A nanobody against an FAD binding domain-containing protein from Eubacteriales

The target, which may be one domain of the full protein: MLTIKNYARPETVEEALSLLRAKKSNVALGGMLWLKLQSKTVDTAVDLSGLGLDAIEETDGGWRIGAMVSLRQLETHEGLAAFTGGAMAESVKHIVGVQLRNLATIGGSVFGRFGFSDPLTLLLALDAKVELAEAGRMSLEEFAASSIRKDILTHIFIPGGKVEAVYLSQRNSATDFPVLTCAVVRREGKVACAVGARPARAARFDDEAGLLAKGVNEESAAAFAGDVARRAVFGSNTRGSAEYRREVCRALVSRAALKLEEK

The starting binder, a nanobody of 117 residues: EVQLVESGGGLVQPGGSLRLSCAASGGAFALSMMGWFRQAPGKEREFVAAILTLSGRTAYADSVKGRFTISADNSKNTAYLQMNSLKPEDTAVYYCAKVRNEYGYDWGQGTLVTVSS

Predicted structure:
Amino acid sequence: MLTIKNYARPETVEEALSLLRAKKSNVALGGMLWLKLQSKTVDTAVDLSGLGLDAIEETDGGWRIGAMVSLRQLETHEGLAAFTGGAMAESVKHIVGVQLRNLATIGGSVFGRFGFSDPLTLLLALDAKVELAEAGRMSLEEFAASSIRKDILTHIFIPGGKVEAVYLSQRNSATDFPVLTCAVVRREGKVACAVGARPARAARFDDEAGLLAKGVNEESAAAFAGDVARRAVFGSNTRGSAEYRREVCRALVSRAALKLEEK
Amino acid sequence: EVQLVESGGGLVQPGGSLRLSCAASGGAFALSMMGWFRQAPGKEREFVAAILTLSGRTAYADSVKGRFTISADNSKNTAYLQMNSLKPEDTAVYYCAKVRNEYGYDWGQGTLVTVSS
Repeated sequence: MLTIKNYARPETVEEALSLLRAKKSNVALGGMLWLKLQSKTVDTAVDLSGLGLDAIEETDGGWRIGAMVSLRQLETHEGLAAFTGGAMAESVKHIVGVQLRNLATIGGSVFGRFGFSDPLTLLLALDAKVELAEAGRMSLEEFAASSIRKDILTHIFIPGGKVEAVYLSQRNSATDFPVLTCAVVRREGKVACAVGARPARAARFDDEAGLLAKGVNEESAAAFAGDVARRAVFGSNTRGSAEYRREVCRALVSRAALKLEEK
Repeated sequence: EVQLVESGGGLVQPGGSLRLSCAASGGAFALSMMGWFRQAPGKEREFVAAILTLSGRTAYADSVKGRFTISADNSKNTAYLQMNSLKPEDTAVYYCAKVRNEYGYDWGQGTLVTVSS
């Protein structure tokens, strides 16, 4: 049986961090838990809803997204829709139902670093950065690989400028966890890909060989997809085998690359 | 494993009230998102209300806003739906749900609510 002794809703990030770190069993709530519980006892559940972290702002350098921004806010944000060509909305639309996306947060989808996280895949391809209350600013790629647990994700930054982004996923049913997630982003002629639900968490695979540098067509898209599928590591679970995921990866990455030309 | 048992359904006249209960076991109820859905005959299952059980934050479908109230009692691992000012169009089987890792639901078996003269 789970025991929770105290609930706190601090009004500053400094207070929230202090409370979170005061006891080993303390946890952060950004609506739901951001991390899987490690104990049947929680001394203090620290609610992040009072910290003013629920805004989406366009800045000189791009986009600044508070960690308590809801998935529904991201889904319906017109500026991000224009910036990502609809990819942001696509990355969250399969997560729970519409009204429940009003209660789920982007911080929860990112901080957990779960294999099934659709937004993590897109944000990696967009070259996002994160800000943590203690650890400070780092790339999302660095954060995703880290073992940081007793910190507070406050903001996500998406670099601005011209981007062309595509998000695709394969699912056995519309509301289930993905079999594979895929995002392809082009910035100033350079292409990045992220692949998640492998079932491991999303990882980034840039077009280092420049396979798409002279244009995207069926041949170059297939070559790039083959390169990503070769470099990525896939596992098996009840949703799909590693071999199936590799073939899905070839198909989704090729399709996503070709969709860049439709932007 | 999560088990959800709904109760409190029944026949009620228009304008009346009912309170549904959802007793949960086999999970971390106090740190969960719990919801109510309903399915009228011949229709798709639709969202009614949800609650973050510890903070108490809620969401409602427009069709029930102001008439229905979702709540949770963490000491009893139970979510409630207080339904006031009931209308014939509220007639449905009401299902309790627990959100599974943000993407899926664990469902109860349902309780029938009939609003009729």

Let's begin with the site, numbering each chain sequentially rather than by an antibody scheme. The target offers a largely greasy surface: Leu2, Ile4, Tyr7 and Leu29 on one side, Met32, Leu100 and Leu103 in the middle, and Ile95, Val96, Phe116 and Phe177 near the acidic Asp118. The binder's CDR1 and CDR2 loops cover the first two patches, while CDR3 reaches the third. Every structure here is a model, and each change is judged by computing how the interface fares, with nothing measured at the bench.

Trial 1. We change binder leucine 52 to histidine and glutamate 102 to isoleucine, and the design comes out far behind the start in the prediction. Leu52, in CDR2, rests on target Gly31 and Leu103. Glu102, in CDR3, touches target Met32 and hydrogen-bonds to Ser109 and, through its backbone, to Val96. The variant has no reliable placement, so we cannot see the new contacts or say which change is responsible. The starting design remains the current lead.

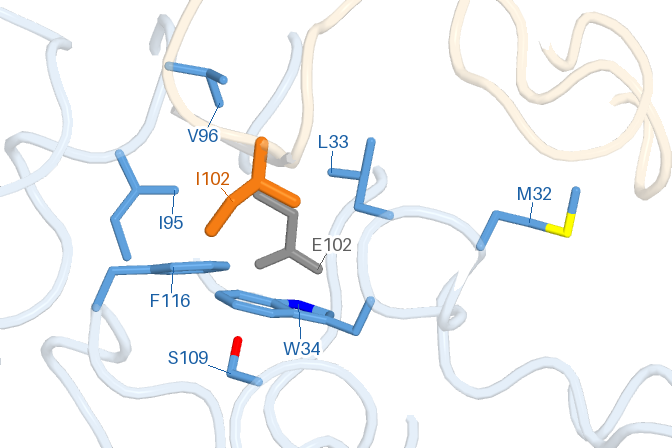
Glutamate 102 to isoleucine, with the old side chain in gray, the new in orange, and target residues including Met32, Val96 and Ser109 in blue. Dashes in these pictures mark polar contacts in a single prediction; the text goes by what most predictions agree on, which may be fewer bonds.

Trial 2. Changing leucine 31 to glycine, in CDR1, is predicted to improve binding. The leucine lies against target Leu2, Ile4, Leu29, Leu33 and Leu37. Glycine gives all that up but forms a backbone hydrogen bond with Leu33, while binder Ala28 settles onto target Leu2. Perhaps removing the side chain lets the loop sit closer. We carry Gly31 forward.

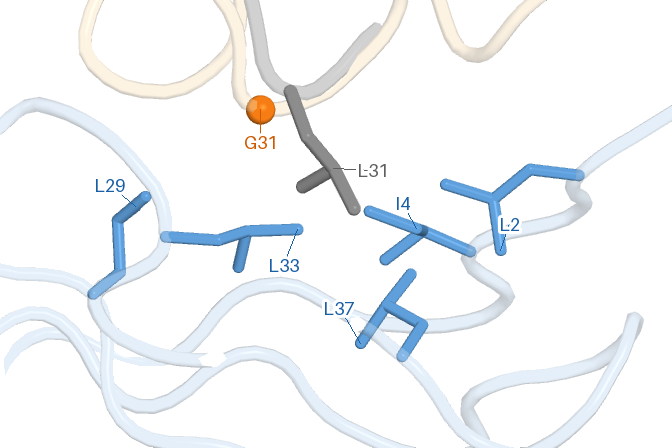
Leucine 31 to glycine, beside target Leu2, Ile4, Leu29, Leu33 and Leu37.

Trial 3. With arginine 57 to lysine, in CDR2, the prediction is essentially level with the current lead. Both side chains lean on target Leu103, and both offer a long hydrocarbon stem with a positive tip, which may make them interchangeable here. Arg57 stays.

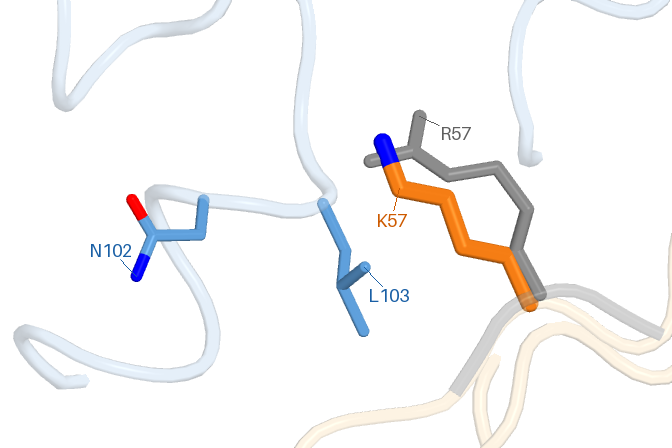
Arginine 57 to lysine, near target Asn102 and Leu103.

Trial 4. Glycine 31 to arginine brings a large predicted loss. Glycine's contact is the backbone bond to target Leu33; with arginine, the model cannot place the binder with confidence. If leucine already crowds this greasy spot, a longer, charged side chain would plausibly fit worse still. We keep glycine.

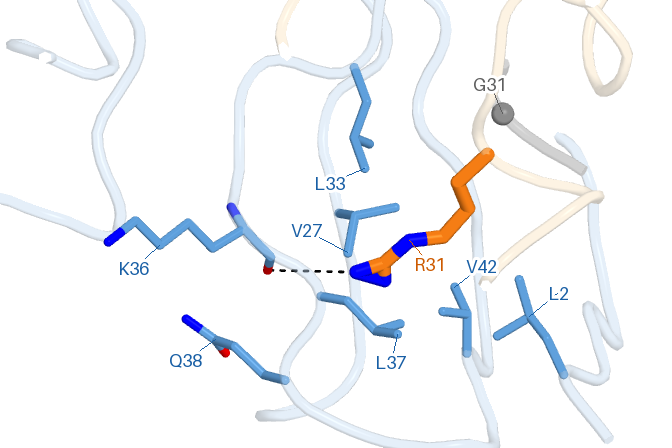
Glycine 31 to arginine, among target Leu2, Leu33, Lys36 and Leu37.

Trial 5. Next is leucine 52 to tyrosine, which underperforms badly in silico. Leucine fits against target Gly31 and Leu103, whereas the tyrosine variant yields no trustworthy pose. A rigid ring may be too much for that space, an idea consistent with the histidine in trial 1, although that change had company. Leu52 is retained.

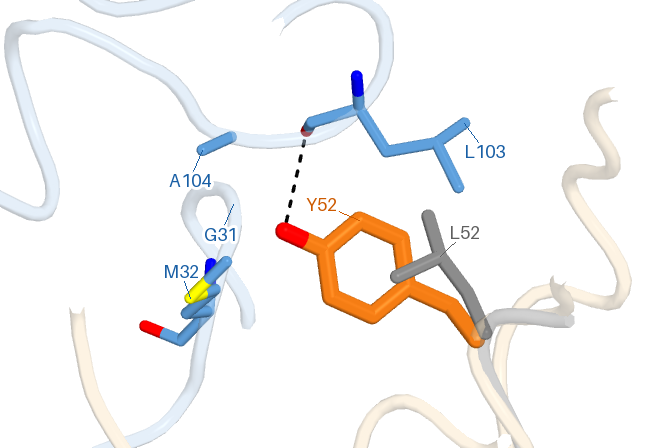
Leucine 52 to tyrosine, beside target Gly31, Met32, Leu103 and Ala104.

Trial 6. Glutamate 102 to proline gives a predicted gain. In the current lead, the glutamate lies against target Met32 and Gly108. Proline instead meets Trp34 and Phe116 and makes a backbone hydrogen bond with Val96. Next door, binder Tyr103 picks up target His94 and Asp176, though binder Gly31 loses its bond to Leu33. Proline removes a charge from greasy surroundings and restricts the backbone, which may hold CDR3 in a useful shape. This design becomes the current lead.

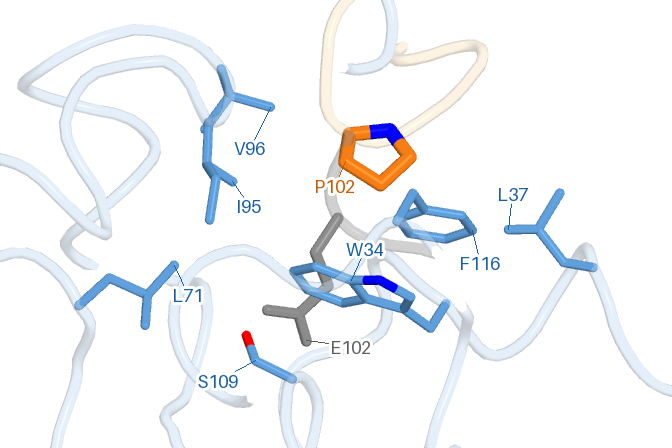
Glutamate 102 to proline, with target Trp34, Ile95, Val96 and Phe116.

Trial 7. Together, glycine 27 to isoleucine and leucine 54 to glycine come out behind in the prediction. Position 27, in CDR1, only grazes target Met1 either way. Leu54, in CDR2, covers target Ile4, Tyr7, Leu29 and Met32, while glycine merely brushes Tyr7 and Leu29; binder Leu52 also loses Met32. The lost hydrophobic packing is the likelier cause, but the pair cannot be separated. Neither change is kept.

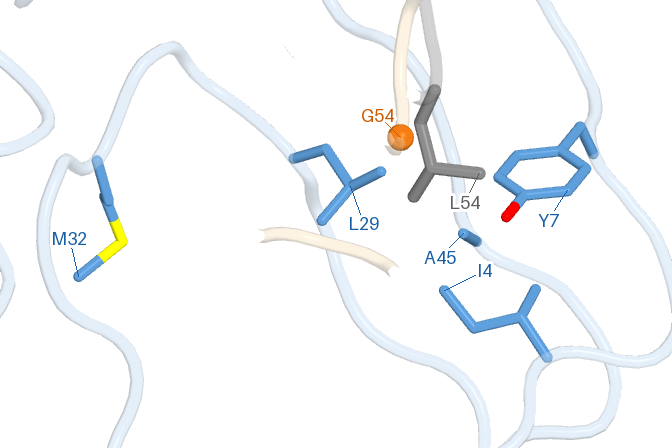
Leucine 54 to glycine, facing target Ile4, Tyr7, Leu29 and Met32.

Trial 8. Now we combine arginine 57 to lysine with asparagine 101 to tryptophan, and the pair outperforms the current lead by a wide margin in silico. Lysine firms up a light contact with target Leu103. In CDR3, Asn101 rests on target Phe177, but tryptophan spreads across Met32, Ile95, Val96 and Ala104, and binder Pro102 takes over Phe177. A broad aromatic face suits such a nonpolar patch. Since lysine alone made little difference in an earlier design, tryptophan is the probable driver, though it is not tested alone. Both changes go forward.

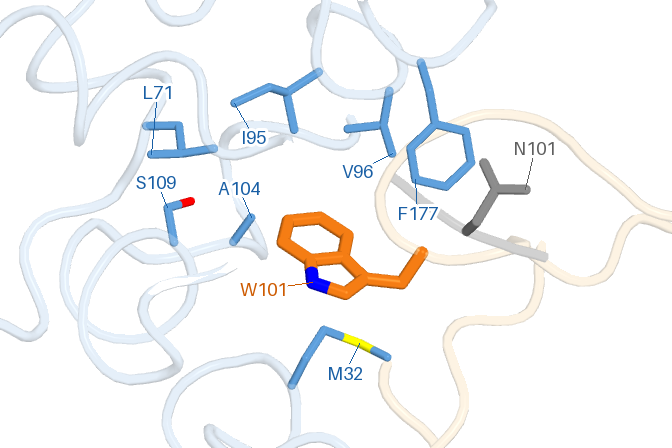
Asparagine 101 to tryptophan, among target Met32, Ile95, Val96, Ala104 and Phe177.

Trial 9. Tyrosine 103 to glycine is predicted to impair binding severely. This CDR3 tyrosine contacts target His94, Ile95, Phe116, Asp176, Phe177 and Pro178, and hydrogen-bonds to Asp118 and the Phe116 backbone. Glycine just skims Ile95, Val96 and Phe177. The neighbors suffer too: binder Trp101 loses target Ile95 and Val96, and Pro102 loses its backbone bond. The tyrosine appears to anchor the whole loop, so it stays.

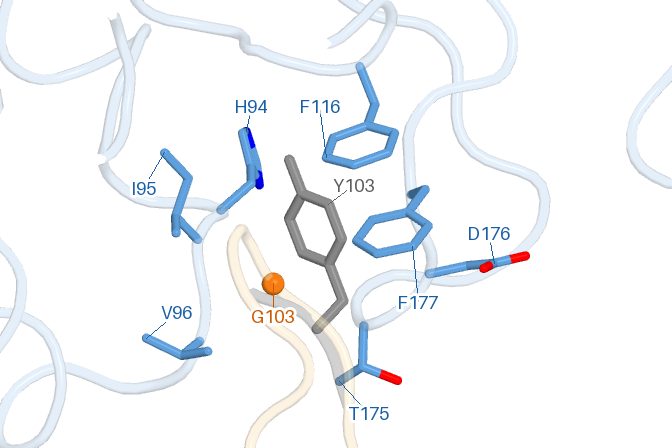
Tyrosine 103 to glycine, with target His94, Ile95, Phe116, Asp176 and Phe177.

Trial 10. For alanine 50 to serine with glycine 104 to aspartate, the predicted loss is large. Ala50, in CDR2, sits at the fringe of target Leu100 and Leu103, and Gly104, in CDR3, at the fringe of Thr175. No dependable pose emerges for the variant. A hydroxyl beside leucines could be costly, as could an acid near target Asp176 or the loss of glycine's flexibility, but the contacts cannot decide. The current lead stands.

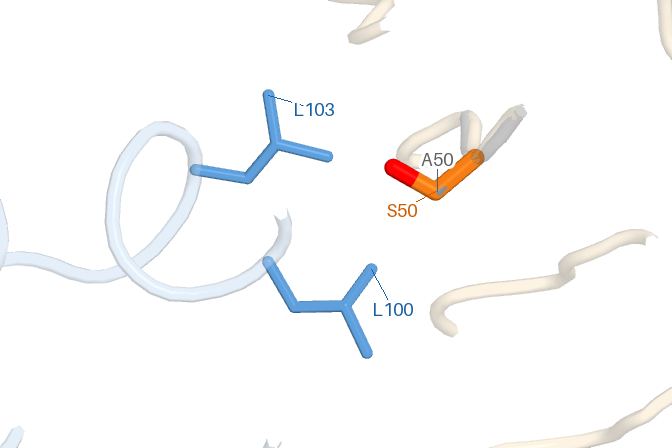
Alanine 50 to serine, laid onto the earlier design's pose near target Leu100 and Leu103.

Trial 11. We try leucine 52 to isoleucine alongside leucine 54 to methionine, and the design falls far behind in the prediction. Yet isoleucine still meets target Gly31 and Leu103, and methionine keeps Ile4 and Leu29 while adding Tyr7. The contacts do not explain this result, and we cannot assign it to either change. Both leucines remain.

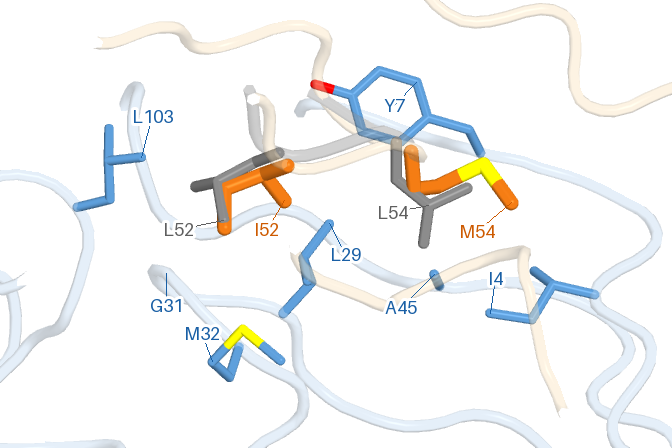
Leucine 52 to isoleucine and leucine 54 to methionine, with target Ile4, Tyr7, Leu29, Gly31 and Leu103.

Trial 12. Proline 102 to tyrosine underperforms in silico. Proline bonds to the backbone of target Val96 and rests on Phe116 and Phe177. Tyrosine trades these for Met32, Ala104, Gly108 and a hydrogen bond to the Gly30 backbone. Meanwhile binder Trp101 loses target Met32, Ile95 and Val96, so the new ring seems to gain its contacts at its neighbor's expense. We keep proline.

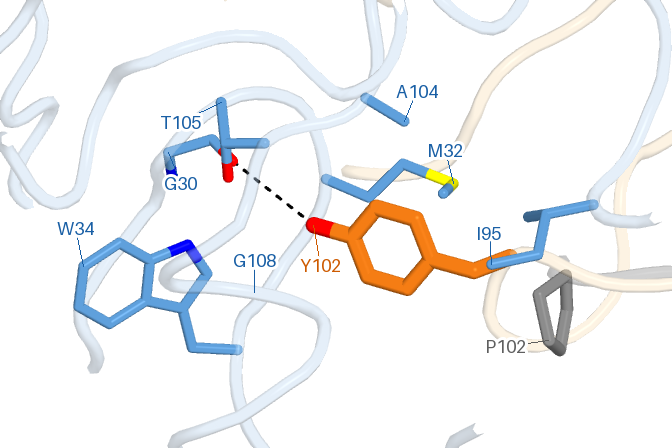
Proline 102 to tyrosine, near target Gly30, Met32, Ala104 and Gly108.

Trial 13. Changing proline 102 to alanine produces a steep predicted loss. The Val96 bond and the packing on target Phe116 and Phe177 give way to glancing contacts. Binder Trp101 again loses the same partners, shifting to target Lys36 and Phe114. Since a small residue also dislodges it, bulk alone is an unlikely explanation; proline's hold on the backbone may be what matters. Alanine is set aside.

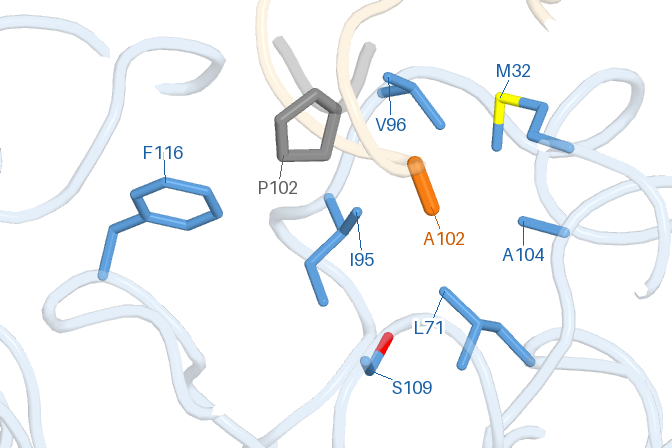
Proline 102 to alanine, among target Met32, Ile95, Val96 and Phe116.

Trial 14. Proline 102 to tryptophan is predicted to impair binding. Like tyrosine, it exchanges proline's contacts for target Met32, Ala104 and Gly108, and binder Trp101 is displaced once more, despite a new salt bridge between binder Arg100 and target Asp176. Both aromatic residues lose less than alanine, perhaps because their own packing partly compensates. Proline stays.

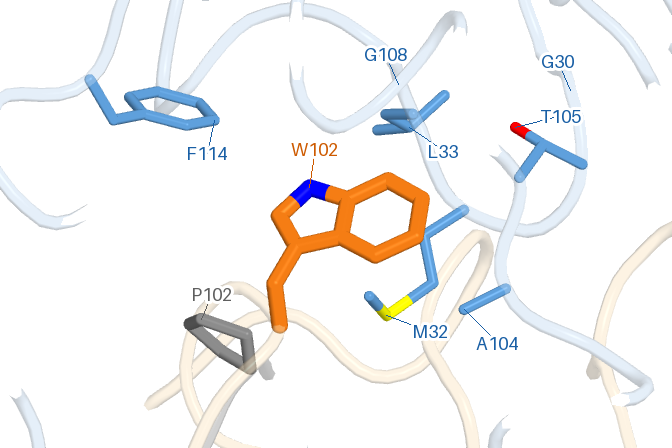
Proline 102 to tryptophan, beside target Met32, Ala104, Gly108 and Phe114.

The best design overall comes from trial 8 and carries Gly31, Lys57, Trp101 and Pro102. It is far ahead of the start in the prediction, with a confidently modelled interface.

Its sequence: EVQLVESGGGLVQPGGSLRLSCAASGGAFAGSMMGWFRQAPGKEREFVAAILTLSGKTAYADSVKGRFTISADNSKNTAYLQMNSLKPEDTAVYYCAKVRWPYGYDWGQGTLVTVSS

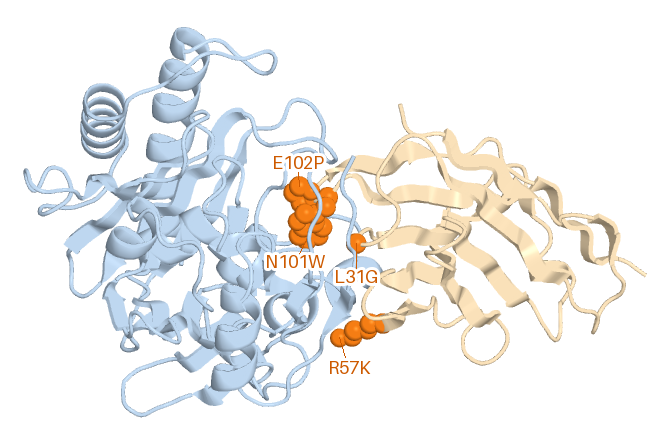
The final complex, with the target in pale blue, the binder in pale orange, and side chains that differ from the start as orange spheres.

So what does this target want? The predictions favor a CDR3 with a broad aromatic at 101 over target Met32, Ile95 and Val96, proline at 102 bonding to the Val96 backbone, and tyrosine at 103 to pack against Phe116 and Phe177 while hydrogen-bonding to Asp118. They favor glycine at binder position 31 and leucines at 52 and 54, with either lysine or arginine plausible at 57. Binder Met33, Phe47 and Tyr105, all untested, cover target Leu100 throughout the start and final models. The predictions argue against long side chains at 31, tyrosine at 52, stripping the ring from 103, and replacements at 102 that pull Trp101 off its patch.